User: The target is a nucleoside deaminase from Halobacteria, possibly one domain of it: MAAPNFDEFDHDAHMRETFELAREATARGDKPFGTVLVRDDTVIMSDSNRESTEDDIRRHPELHLAYRACREYDADERAAMVMYTSTEPCPMCAGGMATAGFGRVAYSVGSDEIAAFTGSEPTVRCAEILDGVSDVVGPLLNEEGRQVHQEYGW

The starting design is a 79-residue minibinder: NEEEKRLKKQALMAAFGIFALYPAKDEKEVEKAIDYVIDGLAAGRMSPEQKEALKDYLREIFMSSSFEELAELVKELMQ

Folding the sequences together gives this model.
Amino acid sequence: MAAPNFDEFDHDAHMRETFELAREATARGDKPFGTVLVRDDTVIMSDSNRESTEDDIRRHPELHLAYRACREYDADERAAMVMYTSTEPCPMCAGGMATAGFGRVAYSVGSDEIAAFTGSEPTVRCAEILDGVSDVVGPLLNEEGRQVHQEYGW
Amino acid sequence: NEEEKRLKKQALMAAFGIFALYPAKDEKEVEKAIDYVIDGLAAGRMSPEQKEALKDYLREIFMSSSFEELAELVKELMQ
């Protein structure tokens, strides 16, 4: 079987959907994070951040979708998926994503940029945790992704 | 030092993320997750002694804490 042709996916459209999800999260009272899982250029799952409104750190959308994907798809199927996420996964989410084994992870706004917005310490980059498991790419549509965080007003 | 504190925090968070998907049922699963996280984060940054100390730290926390206690700890660390 030929390897998935991730480079031919509509990366911009999928990333823009994560921005819409991030804005849905802020409208609800959560931090602006949105995530989609894509297989064969089709969004098969999506989630917006619900950490605050559900009082559950596991509701970061990256971790929640990794949880769901592990239960609904086998390892070979998950390796054929791309996760698009508006913000680079934190170490917690990256740990769960390492178990899920997605083929690629694409982010818009890096953890170093989030640290600058929030005045906090930068976290280790998710590529270090996902090394050998997922191909991490970014930033994608960085200016558009940064605008979501600017609108939120950390 | 500050680098060690940062690596401990992030290793704990990453290991918790693994267990958030599939809670560990025994010590073998805890050891495996800790090894995975430390090998990734330690990629040339730690001596063997530092690596073992960090593994011991994580092992103790995960073996002595409930999942809910770990979730609260990670929540505090993310603040």

How does it sit on the target?

Reply: Every structure and binding verdict here comes from prediction rather than measurement. The binder's first helix runs across the site, with M13 and F16 against the target's M92, and L21 among the target's L63, A66, Y67, G96 and T99. Its second helix meets the target around A98, V124 and I129, and its fourth covers the target loop bearing I57 and R58. Salt bridges join binder R45 to target E128 and binder K75 to target D55. This design is the first incumbent, the running best against which a candidate is judged.

User: Suppose someone swaps in Y22->K and A71->T. Is that a predicted upgrade for binding?

Reply: No, more of a wash. Y22, in the loop after helix 1, rests on the target's C70 and T99 and hydrogen-bonds to the C70 backbone. Lysine only grazes T99, and binder L21 loses its backbone hydrogen bond to target R71. In helix 4, threonine meets target I57 more fully than alanine does. These changes may offset each other or simply matter little. The incumbent stays.

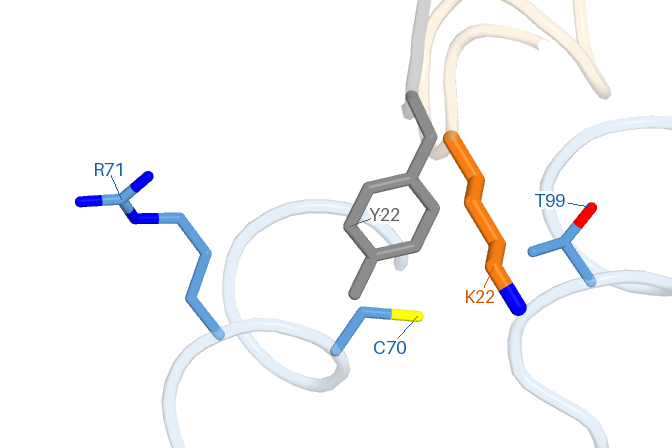
Y22->K near target C70, R71 and T99, with the old side chain gray, the new one orange and target residues blue. Only one of the repeated predictions is pictured each time, with dashes for its possible hydrogen bonds; the text goes by what most predictions agree on, which may be fewer bonds.

User: True or false: a candidate with Q10->L and A24->P is predicted to bind less tightly than the incumbent.

Reply: False; modelled binding is roughly equal, so neither is kept. Q10, in helix 1, lies against the target's P91, T123 and V124 and hydrogen-bonds to the V124 backbone. Leucine keeps P91 and V124, but its side chain cannot form that bond. Loop position 24 has no lasting target contact either way.

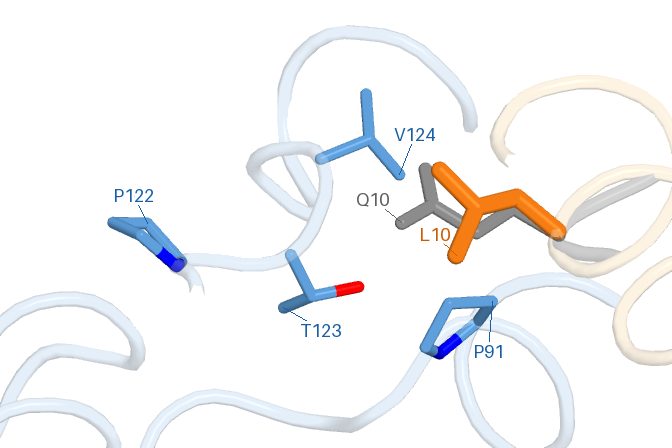
Q10->L beside target P91, P122, T123 and V124.

User: Hypothetically, does G17->L make predicted binding worse or better?

Reply: Far worse, and it is discarded. G17 sits in helix 1, lightly touching the target's L63, M92, G95 and G96. With leucine, no reliable bound arrangement emerges, so there are no new contacts to read. Glycine's lack of a side chain probably lets the helix lie close to the target, leaving no room for leucine.

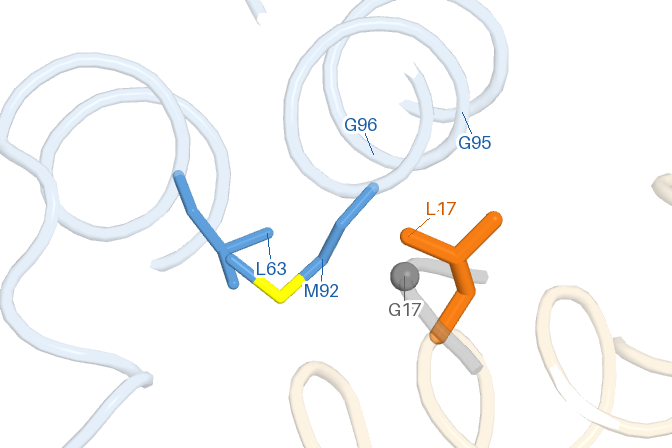
G17->L with target L63, M92, G95 and G96.

User: Say A20->K goes in. Is that an expected upgrade?

Reply: No, a large predicted downgrade. A20, in helix 1, nestles against the target's R58. Lysine also reaches target L63 and Y67, but brings a positive charge close to that arginine. Some packing appears elsewhere, yet binder L21 and Y36 lose their hydrogen bonds to target R71 and I129. Repulsion and added bulk are the likely causes. Alanine stays.

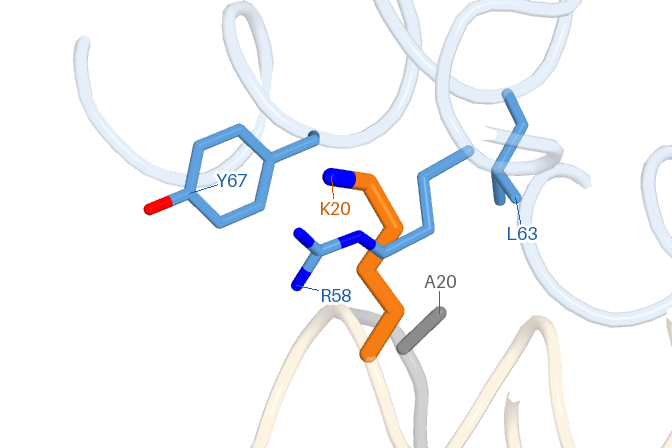
A20->K beside target R58, L63 and Y67.

User: True or false: the F16->L candidate is modelled to bind less tightly than the incumbent.

Reply: True, much less tightly in the prediction, so it is dropped. F16, in helix 1, spans the target's I57 and M92, while leucine reaches only I57. Binder M78 also loses M92, and the same L21 and Y36 hydrogen bonds disappear. The broad aromatic ring seems to fill a space that the smaller leucine cannot.

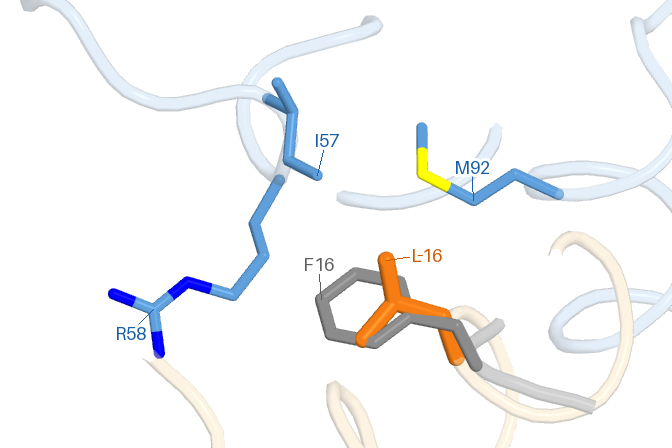
F16->L among target I57, R58 and M92.

User: Would L21->V leave the binder worse or better at binding, as computed?

Reply: Better, by prediction. At the end of helix 1, valine keeps leucine's contacts with target A66, Y67, G96 and T99 and the backbone hydrogen bond to R71, while trading L63 for C70. Binder A20 now meets target L63, and F16 meets target R58. A shorter hydrophobic side chain may let the helix settle more snugly. This candidate becomes the incumbent.

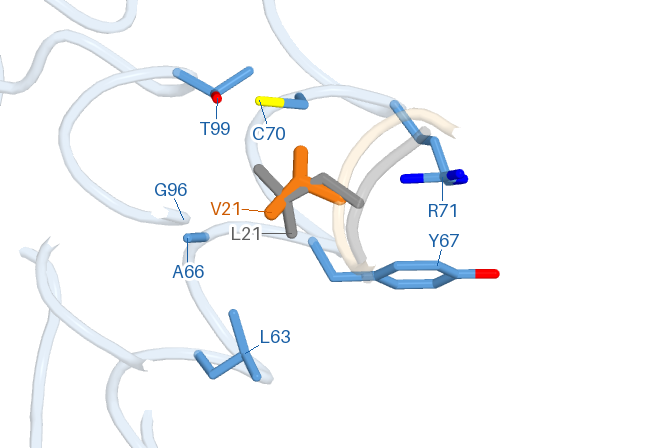
L21->V amid target L63, A66, Y67, C70, R71, G96 and T99.

User: Suppose A15->V is swapped in. Do the predictions call it an upgrade?

Reply: Yes, a predicted upgrade. Neither residue at this helix 1 position holds a contact with the target, so the contacts don't explain it. Valine might improve the binder's internal packing, but that is a guess. The incumbent now carries V15 and V21.

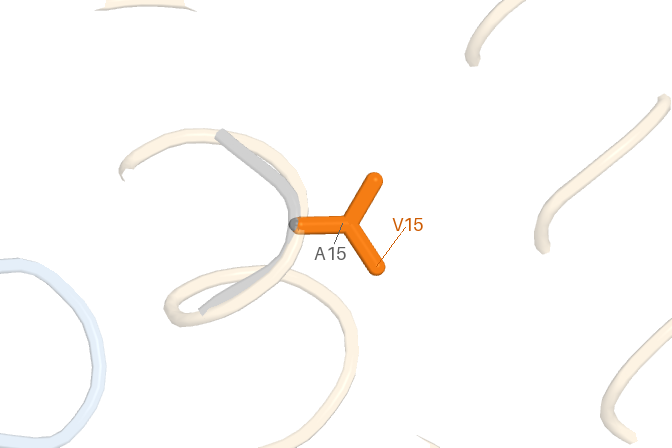
A15->V, with no target residue close enough to draw.

User: True or false: V30->T weakens predicted binding.

Reply: False; it is computed to be about level. Position 30, in helix 2, stays clear of the target with either of these similarly shaped residues. Binder Y36 gains packing against target I129, to no evident benefit. Valine remains.

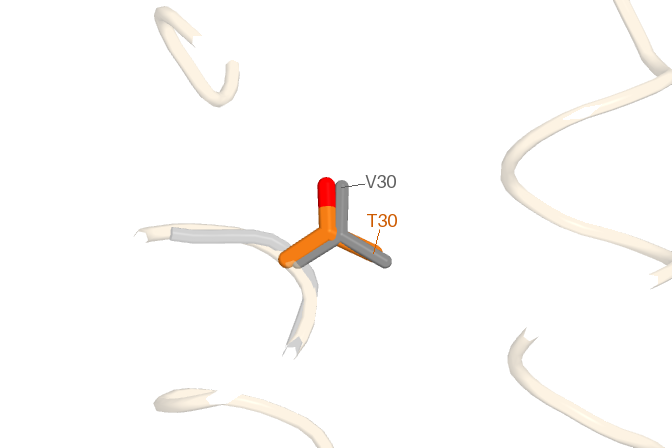
V30->T, with no target residue near enough to show.

User: Hypothetically, do G40->N and L41->I together make modelled binding worse or better?

Reply: Better, in the model. Both lie in helix 2. G40 only brushes the target's E128, whereas asparagine hydrogen-bonds to the backbone of target E128, I129 and D131; a small amide suits such exposed backbone groups. In the incumbent, L41 leans on target V124, and isoleucine adds I129. Binder E2 also comes near the like-charged target E121. The replacements arrive together, so neither gets sole credit, and both enter the new incumbent.

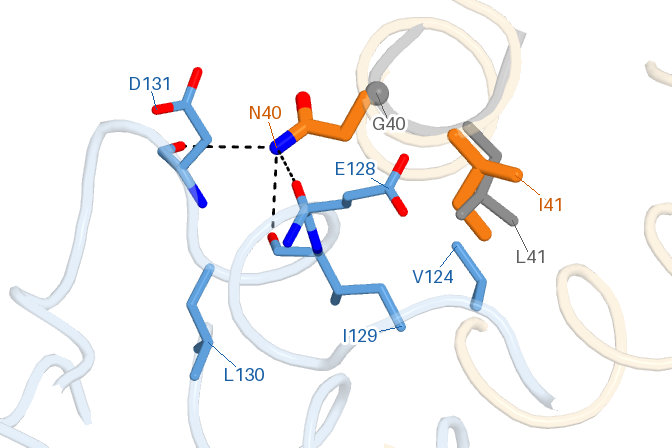
G40->N and L41->I beside target V124, E128, I129, L130 and D131.

User: Say someone makes A71->G. Is an upgrade predicted?

Reply: No, a predicted wash. Alanine and glycine both just skim the target's I57 from helix 4, so the methyl group apparently contributes little. The incumbent is unchanged.

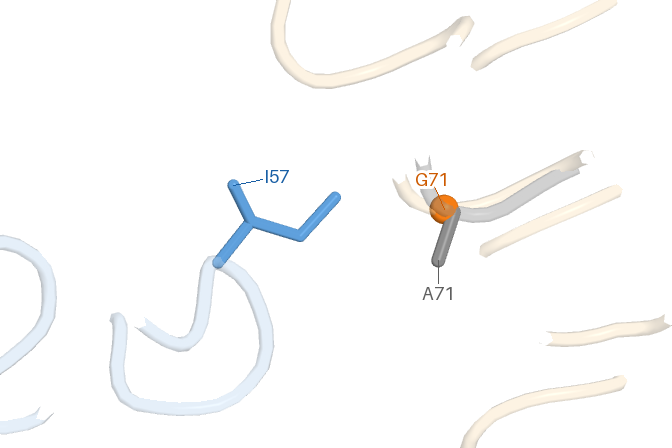
A71->G next to target I57.

User: True or false: the Q50->E candidate is expected to bind less tightly.

Reply: False; expected binding is much the same. Position 50, in helix 3, has no persistent target contact before or after, so the new negative charge presumably has nothing there to attract or repel. Glutamine stays.

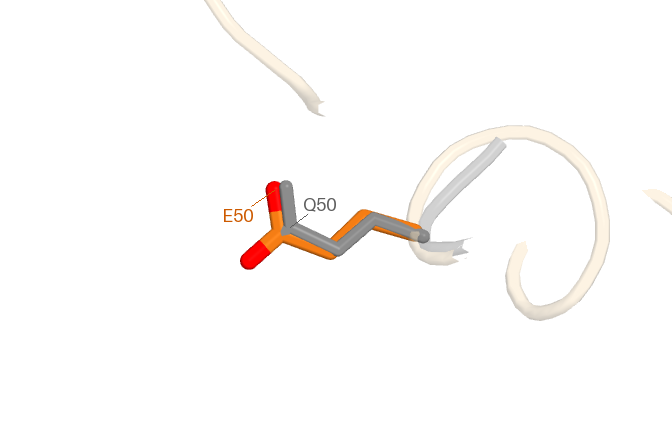
Q50->E, with no target residue within drawing range.

User: Would M13->Q with Y22->M be worse or better for predicted binding?

Reply: Neither, as modelled. In helix 1, M13 covers the target's P91 and M92, and glutamine keeps only M92. Methionine at loop position 22 loses the hydrogen bond to target C70 and only grazes C70 and T99. Binder E2 no longer sits near target E121. The pair is not adopted.

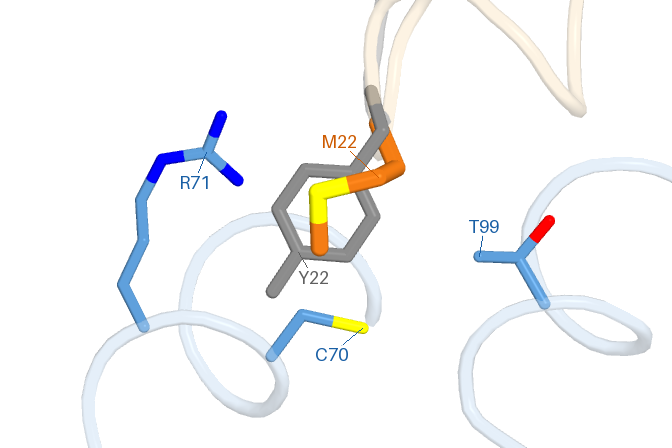
Y22->M near target C70, R71 and T99.

User: Suppose Y22->M goes in alone. Is that a computed upgrade?

Reply: No, another predicted wash. Tyrosine's packing and hydrogen bond again give way to faint contact with target C70 and T99, and the E2 charge contact again disappears. Along with the lysine candidate, this suggests the ring is dispensable, though the incumbent retains it.

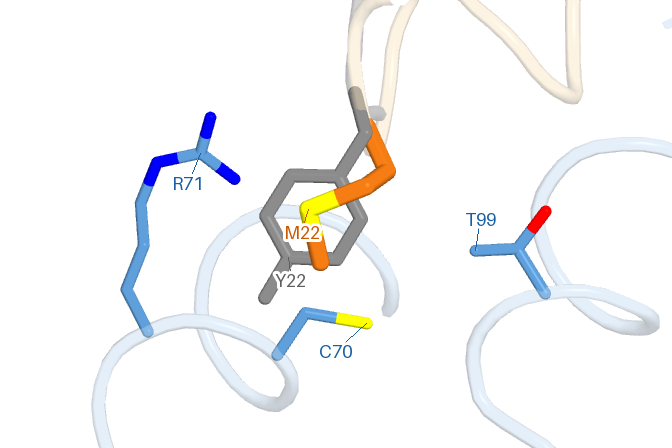
Y22->M alone, with target C70, R71 and T99.

User: True or false: M13->Q alone is predicted to loosen binding.

Reply: False; the prediction is roughly even. Glutamine gives up target P91 but still lies against target M92, perhaps because it is similar to methionine in length. So neither half of the earlier pair seems to be masking the other. M13 stays.

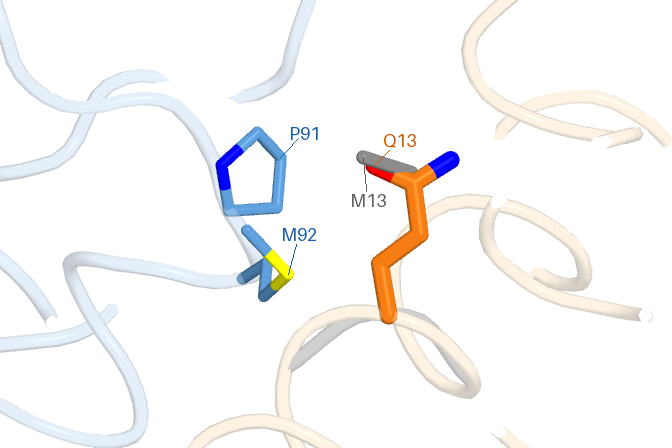
M13->Q beside target P91 and M92.

User: Hypothetically, does I41->V make computed binding worse or better?

Reply: Neither, by prediction, and isoleucine remains. The shorter valine keeps the target's V124 and loses I129. That contact seems to matter little, which hints that N40 drives the earlier gain, although no candidate isolates it.

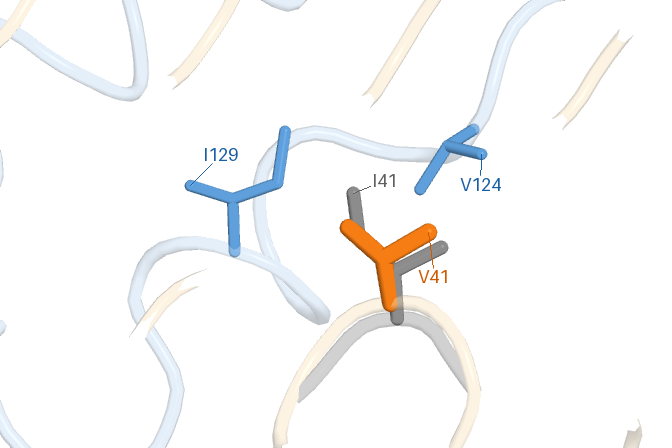
I41->V facing target V124 and I129.

User: Say the replacement is I41->M instead. Is that a modelled upgrade?

Reply: No, it is predicted to come out even. Methionine keeps both target V124 and I129, and binder A14 settles against target P91. This hydrophobic patch appears to accept branched and unbranched side chains alike. The incumbent holds.

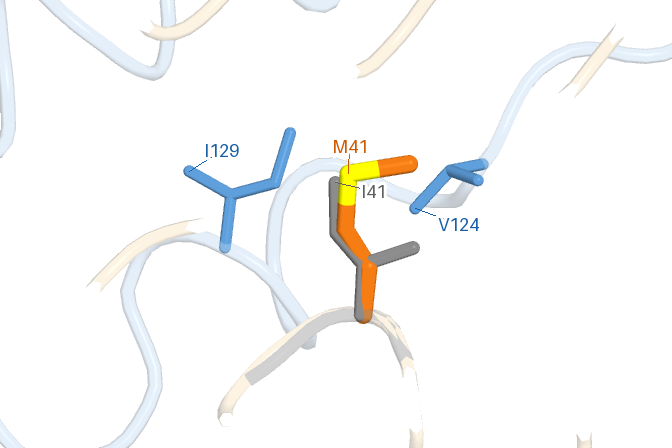
I41->M facing target V124 and I129.

User: True or false: the Q10->F candidate is computed to bind less tightly than the incumbent.

Reply: False; predicted binding is comparable. Phenylalanine keeps the packing against target P91, T123 and V124 but loses glutamine's hydrogen bonds to the P122 and V124 backbone. Binder R6 picks up a bond to that P122 backbone and Y22 meets target R71, which may compensate. As with leucine, the amide looks optional. Q10 stays.

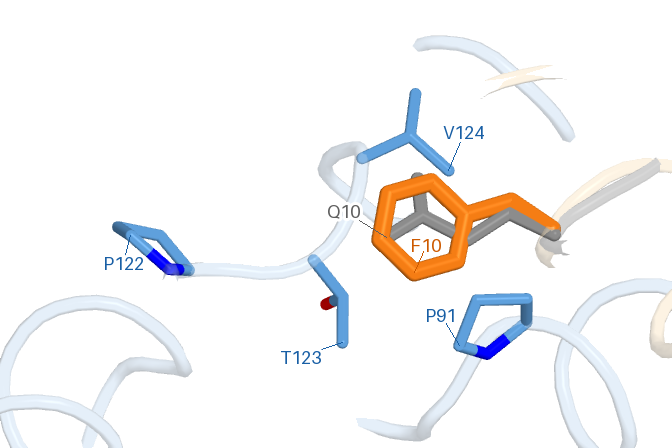
Q10->F against target P91, P122, T123 and V124.

User: Would Y36->L make expected binding worse or better?

Reply: Neither, in the prediction. Y36, in helix 2, lies against the target's A98 and V133 and hydrogen-bonds to the I129 backbone. Leucine merely brushes A98, and binder E2 leaves target E121. The contacts don't explain why so much is lost so cheaply, though N40 may hold this region well enough. Tyrosine is kept.

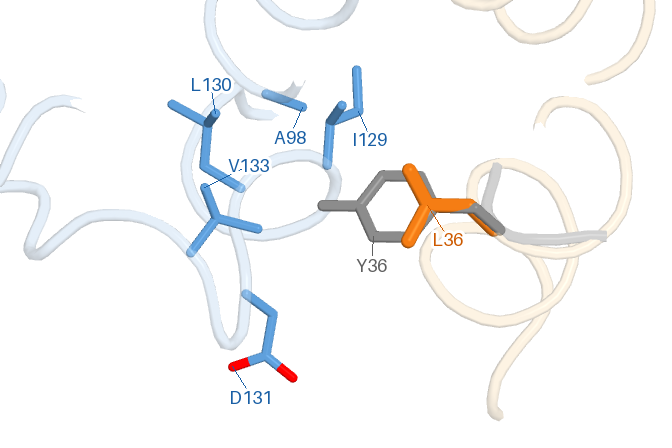
Y36->L near target A98, I129, L130, D131 and V133.

User: Suppose someone swaps in A14->S. Is that a predicted upgrade?

Reply: No, a wash in the model. A14, in helix 1, lightly touches the target's P91, M92, G95 and I129. Serine sits against P91 and hydrogen-bonds to its backbone. The cost of taking a hydroxyl out of water may cancel that gain. Alanine stays.

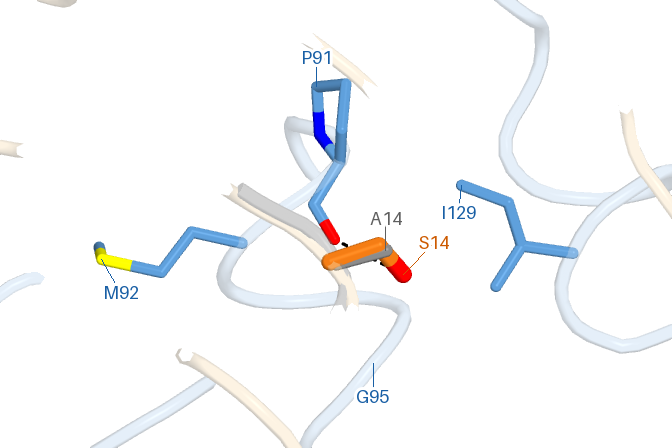
A14->S with target P91, M92, G95 and I129.

User: Which design comes out best overall?

Reply: The incumbent with A15->V, L21->V, G40->N and L41->I, which has a confidently modelled interface and is predicted to bind far better than the start.

Its sequence is: NEEEKRLKKQALMAVFGIFAVYPAKDEKEVEKAIDYVIDNIAAGRMSPEQKEALKDYLREIFMSSSFEELAELVKELMQ

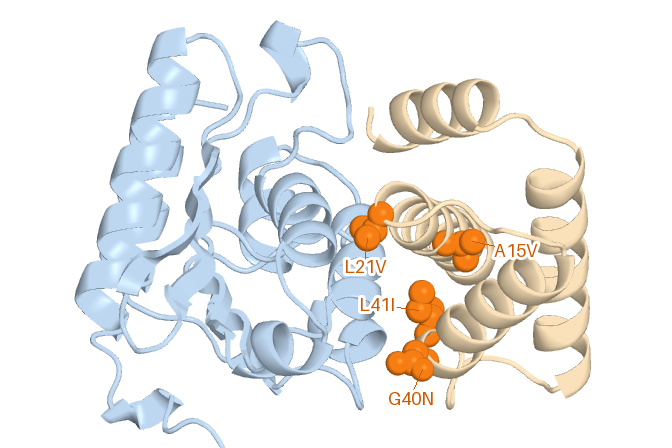
The whole final complex, with the target pale blue, the binder pale orange and side chains that differ from the start as orange spheres.

User: So what does this target want from a binder?

Reply: The predictions favor a close fit along the binder's first helix. That means an aromatic F16 across target I57 and M92, glycine at 17, a small uncharged A20 beside target R58, and a compact V21 against target A66, Y67, C70, G96 and T99. They also favor V15, for reasons the contacts don't reveal. In helix 2, they favor N40 bonding to the target backbone around E128 to D131, paired with a hydrophobic residue at 41, where isoleucine, valine and methionine fare alike.

Binder positions 10, 13, 14, 22, 36 and 71 touch the target but tolerate the replacements tried, so a contact gained or lost there need not change predicted binding. The R45 and K75 salt bridges and the helix 4 packing from F67, V74 and M78 are present in the final design but untested. What the predictions argue against is bulk at 17, a long positive side chain at 20 next to target R58, and trading the ring at 16 for a smaller side chain.